# Shaping a minibinder against an FCP1 homology domain protein

Our target was an FCP1 homology domain-containing protein from Magnetospirillum.

Target sequence: MAVLYLDIDGPLLRSAVPGAVWNAGWEIAPHAGAFLRWAVEHHTPYWLTTRDRSGSHAGIVRAFRECSNWDDALEPLLLRITPLRWDASKAAAINMQADFYWIDDDPGPFDLMLLEQQGRRDRWIEANTDVFPDALLAVMAVIDVLTNAYFAPT

Starting binder: MKFGKYFLEKLIEVIQAYKDKYADSGTARGKAERAIEKLEDYLEDNPDLEDDDADEVFNEIYG

A model of the two together, with the target as the first chain:
């Protein structure tokens, strides 16, 4: 079991029209439902997203509901994930002493510097579903393998 | 629980695709490489793993 810090734009939501000059809409990324179930069932997930800085679900739920492929079954999963309060820096909201992974497509350079100073840059897992649509499947697989989920003790 | 050979090989395939896409990203590439190495070492150390239905097992876990 790990702590998961979850970004929304990039990992879980993707542009409905890749390369559009302006927002032509959002869609929920492939595997997002399985990923959110996996996160809440096996880990301790938190929202760490520009969709909300105040610790509220309202902006987060709205972002998903506005997607063309919204599925009502997702709402309970979104509500089970605690949104963090944060201001200028996502990394400042991370508990650097926890066994955590940060799933985000584009941490800012200041956030990466903070991770580096704590020796925790290796806990950032890049996931951008505009670039690689199956990223969430791969992220789950990587975390499960790194945590020895599939290796029987001798 | 003991997982079969083809499921573990499918995990390598999934993680390899991620690695190939993020070849220039040190953190993504390094994690993918370490995960693949663990899987390959386990397969080597356990040559008698059963043949399984990788897609069925994968979908059951991640579906």

Every structure and binding outcome here was predicted by computer, and none was measured.

## The helix faces and connecting loop

We began with L39R, in the binder's second helix, where Leu39 rested against the target's Val145 and Phe151. The mutant was predicted to lose affinity. Arginine still reached Phe151 but gave up Val145, and the binder's Lys38 lost its own contact with Phe151. A charged side chain probably suited this greasy patch poorly. The starting sequence remained our working design.

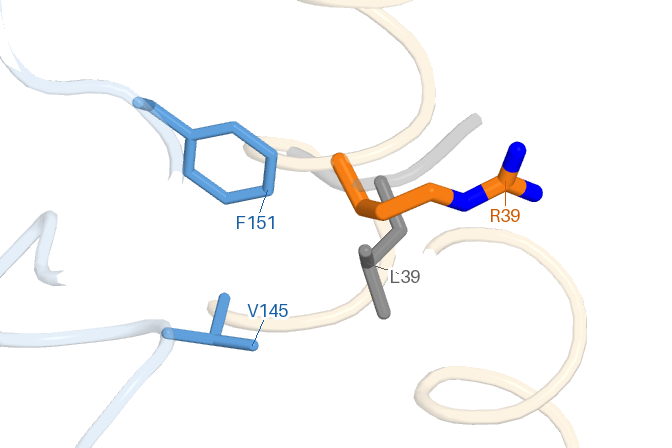
L39R beside target Val145 and Phe151, with the old side chain in gray, the new one in orange and target residues in blue. In every panel, a dashed line is a polar contact in that particular model; the text goes by what most predictions agree on, which may be fewer bonds.

Next came F7L with Y62L. Phe7, in the first helix, touched the target's Tyr150. Tyr62, in the third, lay against the target's Met140, Asp144 and Tyr150, hydrogen bonding to the latter two. The model said the pair greatly weakened the interface, and it could not place the binder reliably. Leucine has neither a ring nor a hydroxyl, which may explain the loss, though we could not tell which mutation mattered.

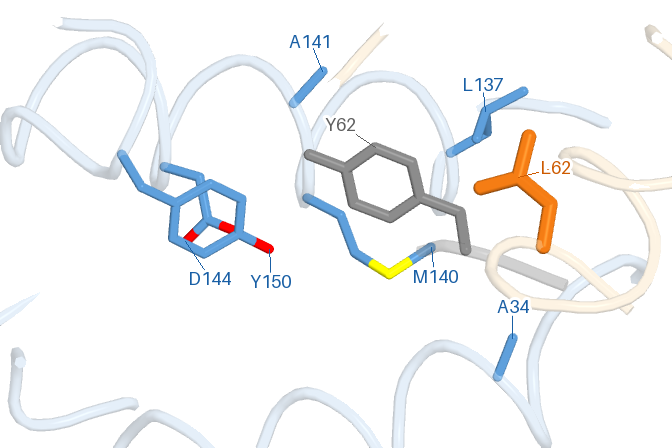
Y62L with nearby target residues, including Met140, Asp144 and Tyr150.

S25N changed the loop after the first helix, where Ser25 hydrogen bonded to the target's Glu126. The computed verdict was essentially unchanged binding. Asparagine bonded to the same glutamate, so either small polar donor seemed able to do the job. We kept the working design as it was.

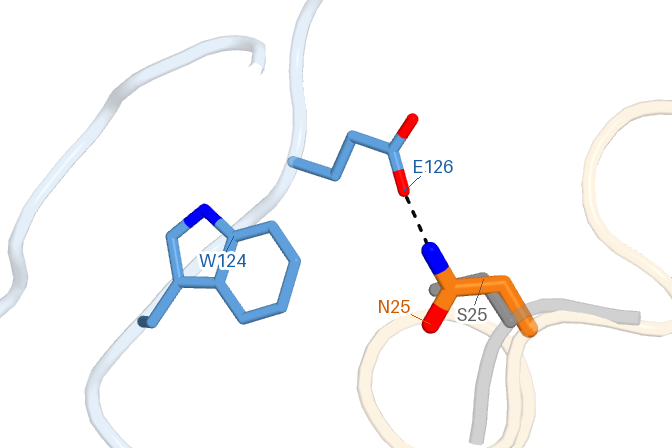
S25N next to target Trp124 and Glu126.

I15F and A17W both fell in the first helix. Ile15 sat against the target's Ala141 and Val142, while Ala17 only grazed its Phe132. With these mutations included, the binder was expected to fall far short of the working design. No trustworthy arrangement of the complex emerged. Either large ring might have crowded a closely fitting helix face.

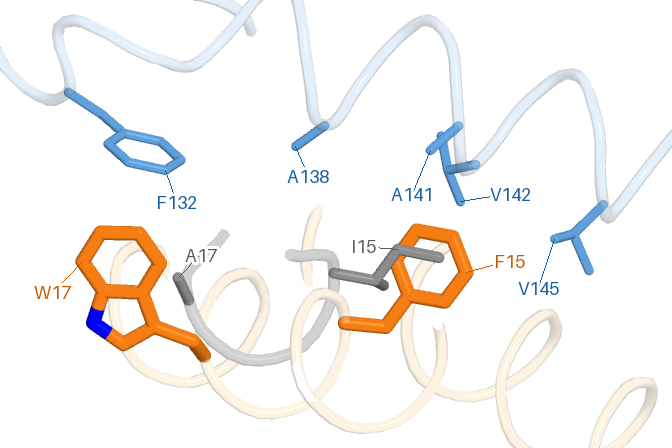
I15F and A17W with target residues including Phe132, Ala141 and Val142.

In the second helix, A28L came with K38G. Ala28 brushed the target's Glu126. Lys38 lay along the target's Val145 and Phe151, and hydrogen bonded to its Asn148 and the backbone of its Leu146. For this mutant, the predicted strength of binding shrank. Leu28 made only glancing contacts, and Gly38 retained just a trace of contact with Phe151. Losing the lysine's interactions was a plausible cause, as was glycine's tendency to loosen helices, but neither mutation was tested alone.

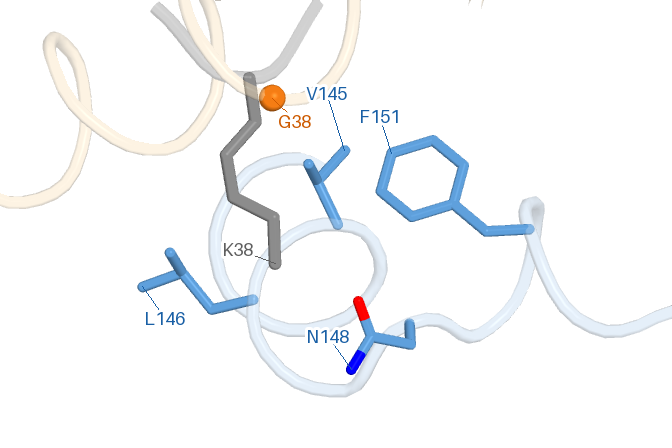
K38G with target Val145, Leu146, Asn148 and Phe151.

S25N then returned alongside G63A. Ser25 had its bond to the target's Glu126, and Gly63, at the binder's very end, bonded through its backbone to the target's Arg37. Following these mutations, the binder was predicted to bind more strongly. Both bonds persisted, so the contacts did not explain the gain. Since S25N alone had made little difference, the comparison pointed to G63A, by itself or in combination. Both mutations entered the working design.

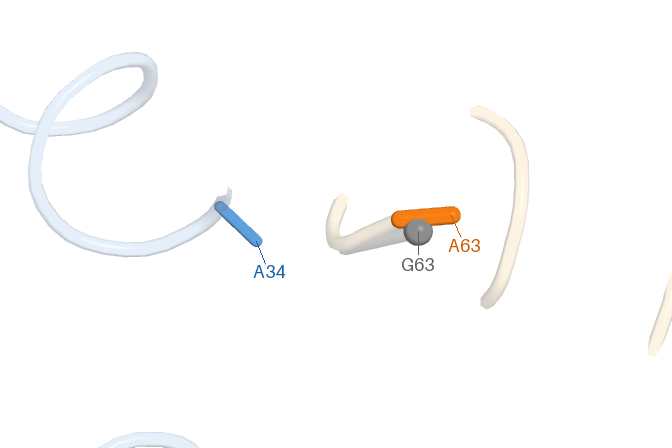
G63A near target Ala34.

## Along the second helix

K38Y replaced the lysine that, in this design, touched the target's Phe151 and bonded to its Asn148 and Leu146 backbone. The mutant was predicted to lose a great deal of affinity. Tyrosine lay against the target's Val145, Asn148 and Phe151 and even kept the Asn148 bond, but the backbone bond disappeared. Farther away, the binder's Lys21 and Tyr22 lost contacts too. Perhaps a rigid ring could not reach the target's backbone as flexible lysine did.

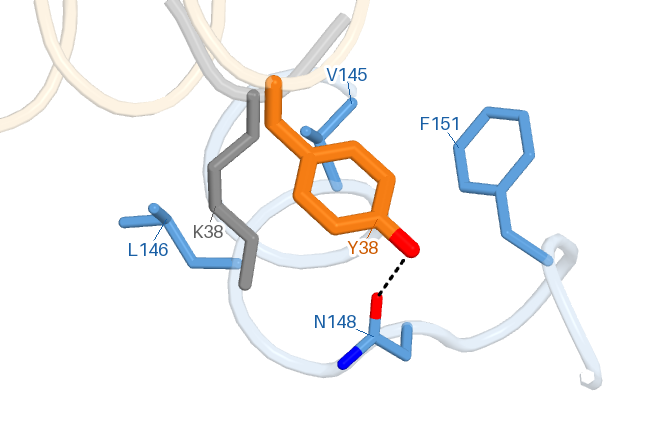
K38Y among target Val145, Leu146, Asn148 and Phe151.

Then we had K31A with L39Q. Lys31 touched the target's Tyr101, Asp122, Arg123 and Ile125 and bonded to the Asp122 backbone, while Leu39 met the target's Val145 and Phe151. The model said the interface stayed about as strong, and neither mutation was kept. Ala31 made only faint contacts, but the binder's Arg34 formed a salt bridge with Asp122, possibly compensating. Gln39 held both of leucine's partners, which arginine at that position had not.

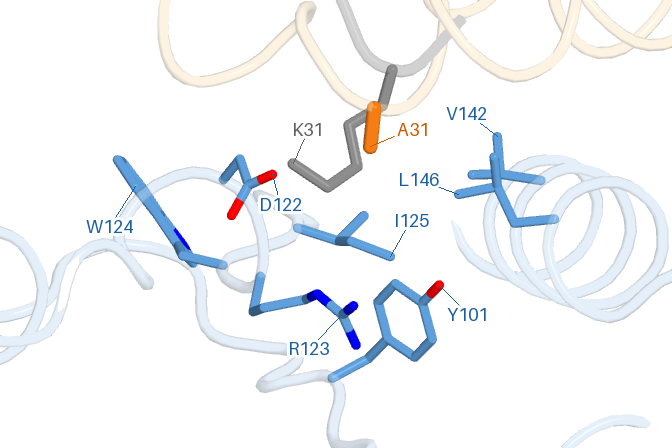
K31A with target residues including Tyr101, Asp122, Arg123 and Ile125.

T27I took us to the start of this helix, where Thr27 leaned on the target's Trp124. The predicted verdict was reduced binding. Isoleucine left the tryptophan and touched the target's Arg121 instead. The site seemed to prefer the smaller, polar threonine, perhaps because a hydroxyl makes a better neighbor for a charged group.

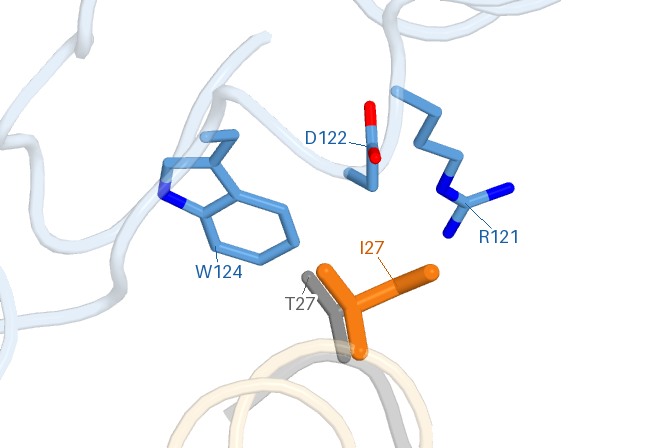
T27I beside target Arg121, Asp122 and Trp124.

## Where the first two helices meet the target

V14I and R34K were both conservative changes. Val14 nestled against the target's Leu137 and Ala138, and Arg34 against its Leu146. As long as it carried this pair, the binder was expected to underperform the working design. Both new residues kept the same partners, so the contacts offered no explanation.

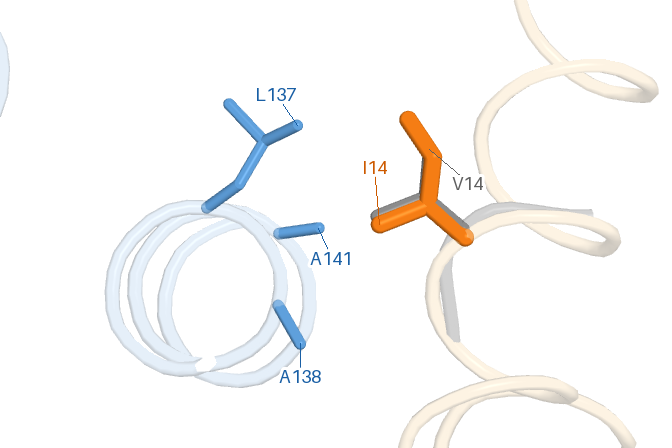
V14I facing target Leu137, Ala138 and Ala141.

V14S changed only that valine, the one against the target's Leu137 and Ala138. For this mutant, the computed strength of binding shrank sharply. Serine scarcely reached Ala138 and lost Leu137 altogether. The likely lesson was that this spot needed enough nonpolar bulk to cover the target's helix, and a small hydroxyl side chain could not supply it.

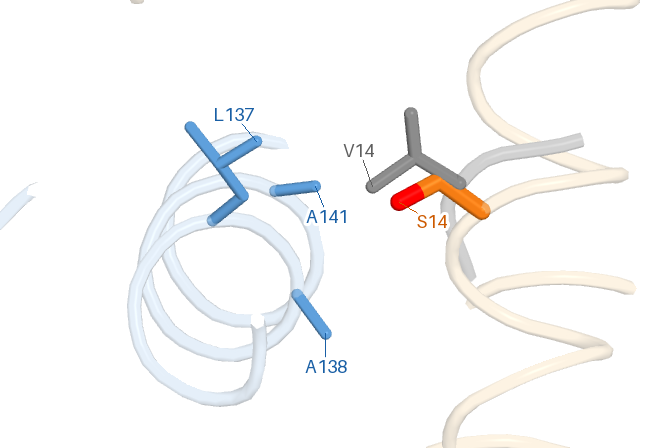
V14S facing target Leu137, Ala138 and Ala141.

K31Y and L39H revisited the lysine beside the target's Asp122 and Ile125 and the leucine on its Val145 and Phe151. Following these mutations, the modelled binder bound far more weakly. Tyr31 bonded to Asp122 and lay against the target's Ile125, Val142 and Leu146, but His39 lost Val145. Meanwhile, the binder's Phe3, Phe7 and Leu11 all came away from the target's Tyr150. Good local contacts may thus have come at a cost across the interface, although we could not assign that to either mutation.

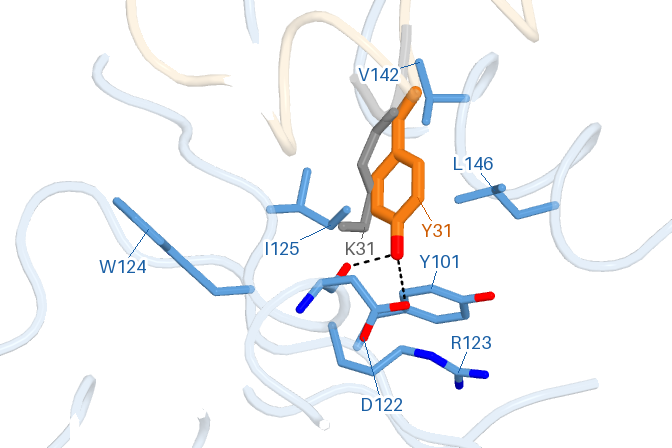
K31Y with target residues including Asp122, Ile125, Val142 and Leu146.

E9Q and L11A lay in the first helix. Glu9 had no consistent partner on the target, while Leu11 touched the target's Tyr150. This mutant was predicted to gain affinity, and it became the working design. Gln9 still had no regular partner, and Ala11 only skimmed Tyr150, but the binder's Leu8 now met that ring. The binder's Lys38 also settled against the target's Val145, moving its backbone bond there from Leu146. A smaller residue at position 11 may have let the helices seat better, though removing the charge at position 9 could also have helped.

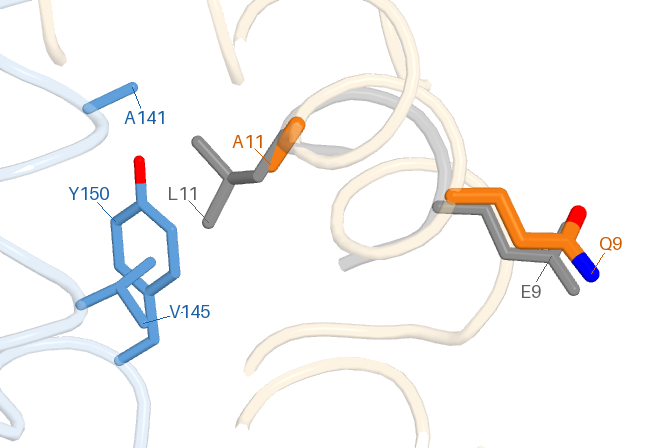
L11A and E9Q with target Ala141, Val145 and Tyr150.

Next were K31E and K38R. Lys31 now touched the target's Ile125, Val142 and Leu146 and bonded to its Asp122 backbone, while Lys38 engaged its Val145, Asn148 and Phe151. The model said these mutations severely weakened the interface. Glu31 put a negative charge near Asp122, and Arg38 lost the Asn148 bond. The binder shifted, taking its Phe7, Leu8 and Leu39 off the target's Tyr150. Charge repulsion was a reasonable suspect, but the bulkier arginine may have contributed.

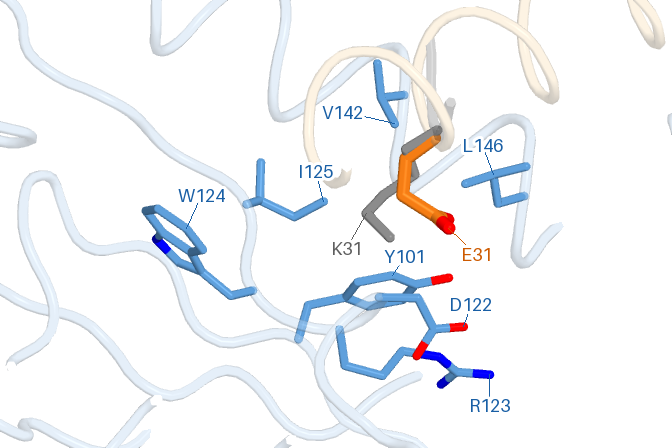
K31E with target residues including Asp122, Ile125 and Leu146.

## The helix bundle and its tail

I15M came with A63F. Ile15 rested on the target's Ala141 and Val142, and the terminal Ala63 lightly touched the target's Ala34 and Arg37. The computed verdict was greatly reduced binding, with no dependable placement of the binder to inspect. Both mutants that replaced Ile15 had now ended this way, suggesting that its compact, branched shape mattered. Each had also added an aromatic ring elsewhere, however, so that inference stayed tentative.

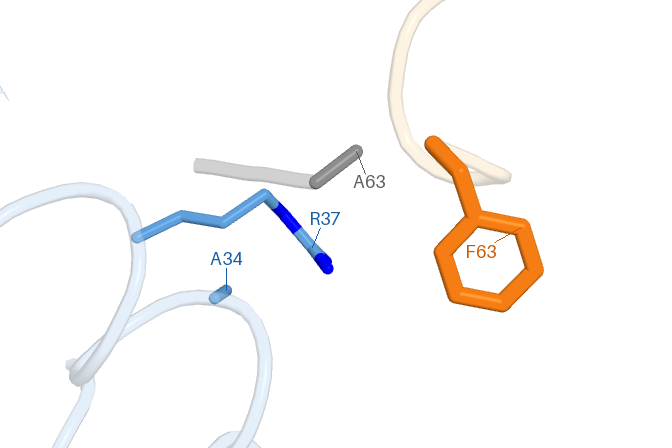
A63F near target Ala34 and Arg37, with the mutant laid onto the earlier design's pose.

K31L changed just the lysine that bonded to the target's Asp122 backbone and touched its Ile125, Val142 and Leu146. With this mutation included, the binder was expected to outbind the working design, and we carried it forward. Leu31 sat against Ile125, while the binder's Arg34 formed a salt bridge with Asp122. The binder's Tyr22 and Thr27 also regained the target's Phe132 and Trp124, respectively. The same salt bridge had appeared in the mutant containing K31A, without a net gain. Leucine may have made room for the arginine while preserving a nonpolar contact that alanine could barely make.

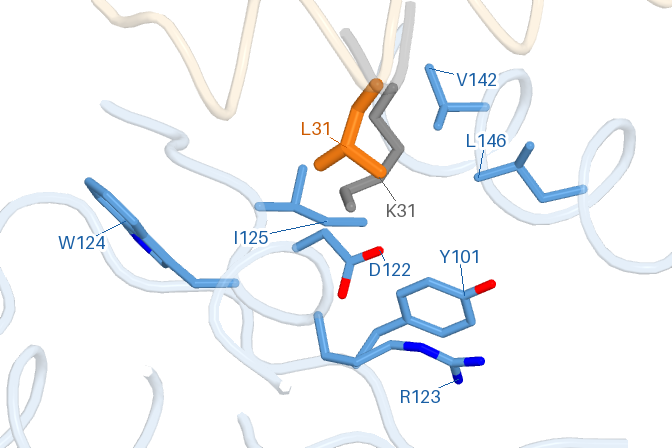
K31L with target residues including Asp122, Trp124 and Ile125.

I36L altered a residue in the second helix that had no lasting contact with the target. For this mutant, the predicted strength of binding persisted at about the same level. Leucine likewise found no regular partner, and a few contacts shifted elsewhere. A similar side chain away from the interface probably mattered little, and the working design kept Ile36.

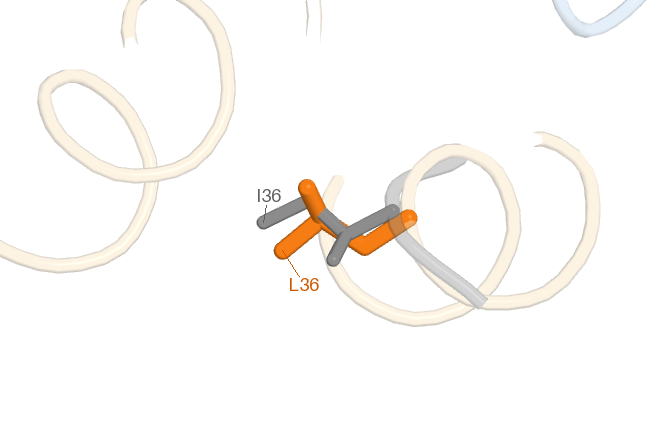
I36L, with no target residue close enough to be drawn.

## The interface as a whole

The best design overall carried E9Q, L11A, S25N, K31L and G63A. It was predicted to bind far better than the starting sequence, with a confidently modelled interface.

Final binder: MKFGKYFLQKAIEVIQAYKDKYADNGTARGLAERAIEKLEDYLEDNPDLEDDDADEVFNEIYA

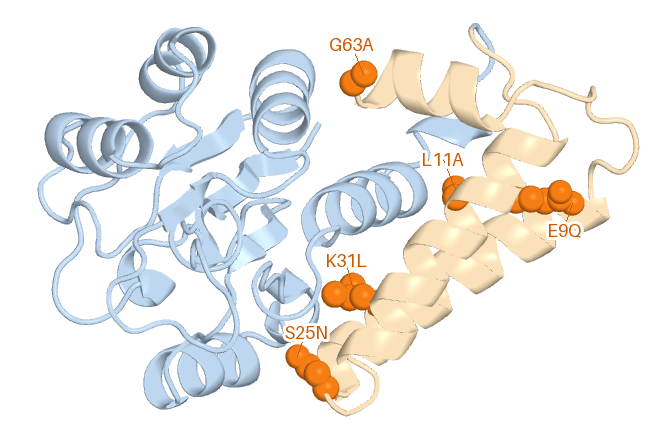
The final complex, with the target in pale blue, the binder in pale orange and side chains that differ from the start as orange spheres.

So what did this target want? The predictions favored closely fitted nonpolar side chains along its helix from Leu137 to Phe151. The binder's Val14 and Ile15 covered the target's Leu137, Ala138, Ala141 and Val142, while the binder's Ala35, Leu39 and Tyr42 covered Val145 and Phe151. Binder residues Phe3, Phe7 and Leu8 gathered around the target's Tyr150, with a small alanine nearby at position 11.

Around that core, the predictions favored well-placed hydrogen bonds: from binder Tyr18 and Asn25 to target Glu126, from binder Lys38 to target Asn148 and the nearby backbone, and from binder Tyr62 to target Asp144 and Tyr150. They also favored threonine at binder position 27 and leucine at 31, with Arg34 paired to the target's Asp122.

The clearest things to avoid, because each was tested alone, were serine at binder position 14, isoleucine at 27, tyrosine at 38 and arginine at 39. Less certainly, the paired mutations argued against replacing the binder's Ile15, removing its rings at 7 and 62, or placing an acid beside the target's Asp122. Overall, the predictions favored side chains that fitted their own site while leaving the binder seated against the target's Tyr150.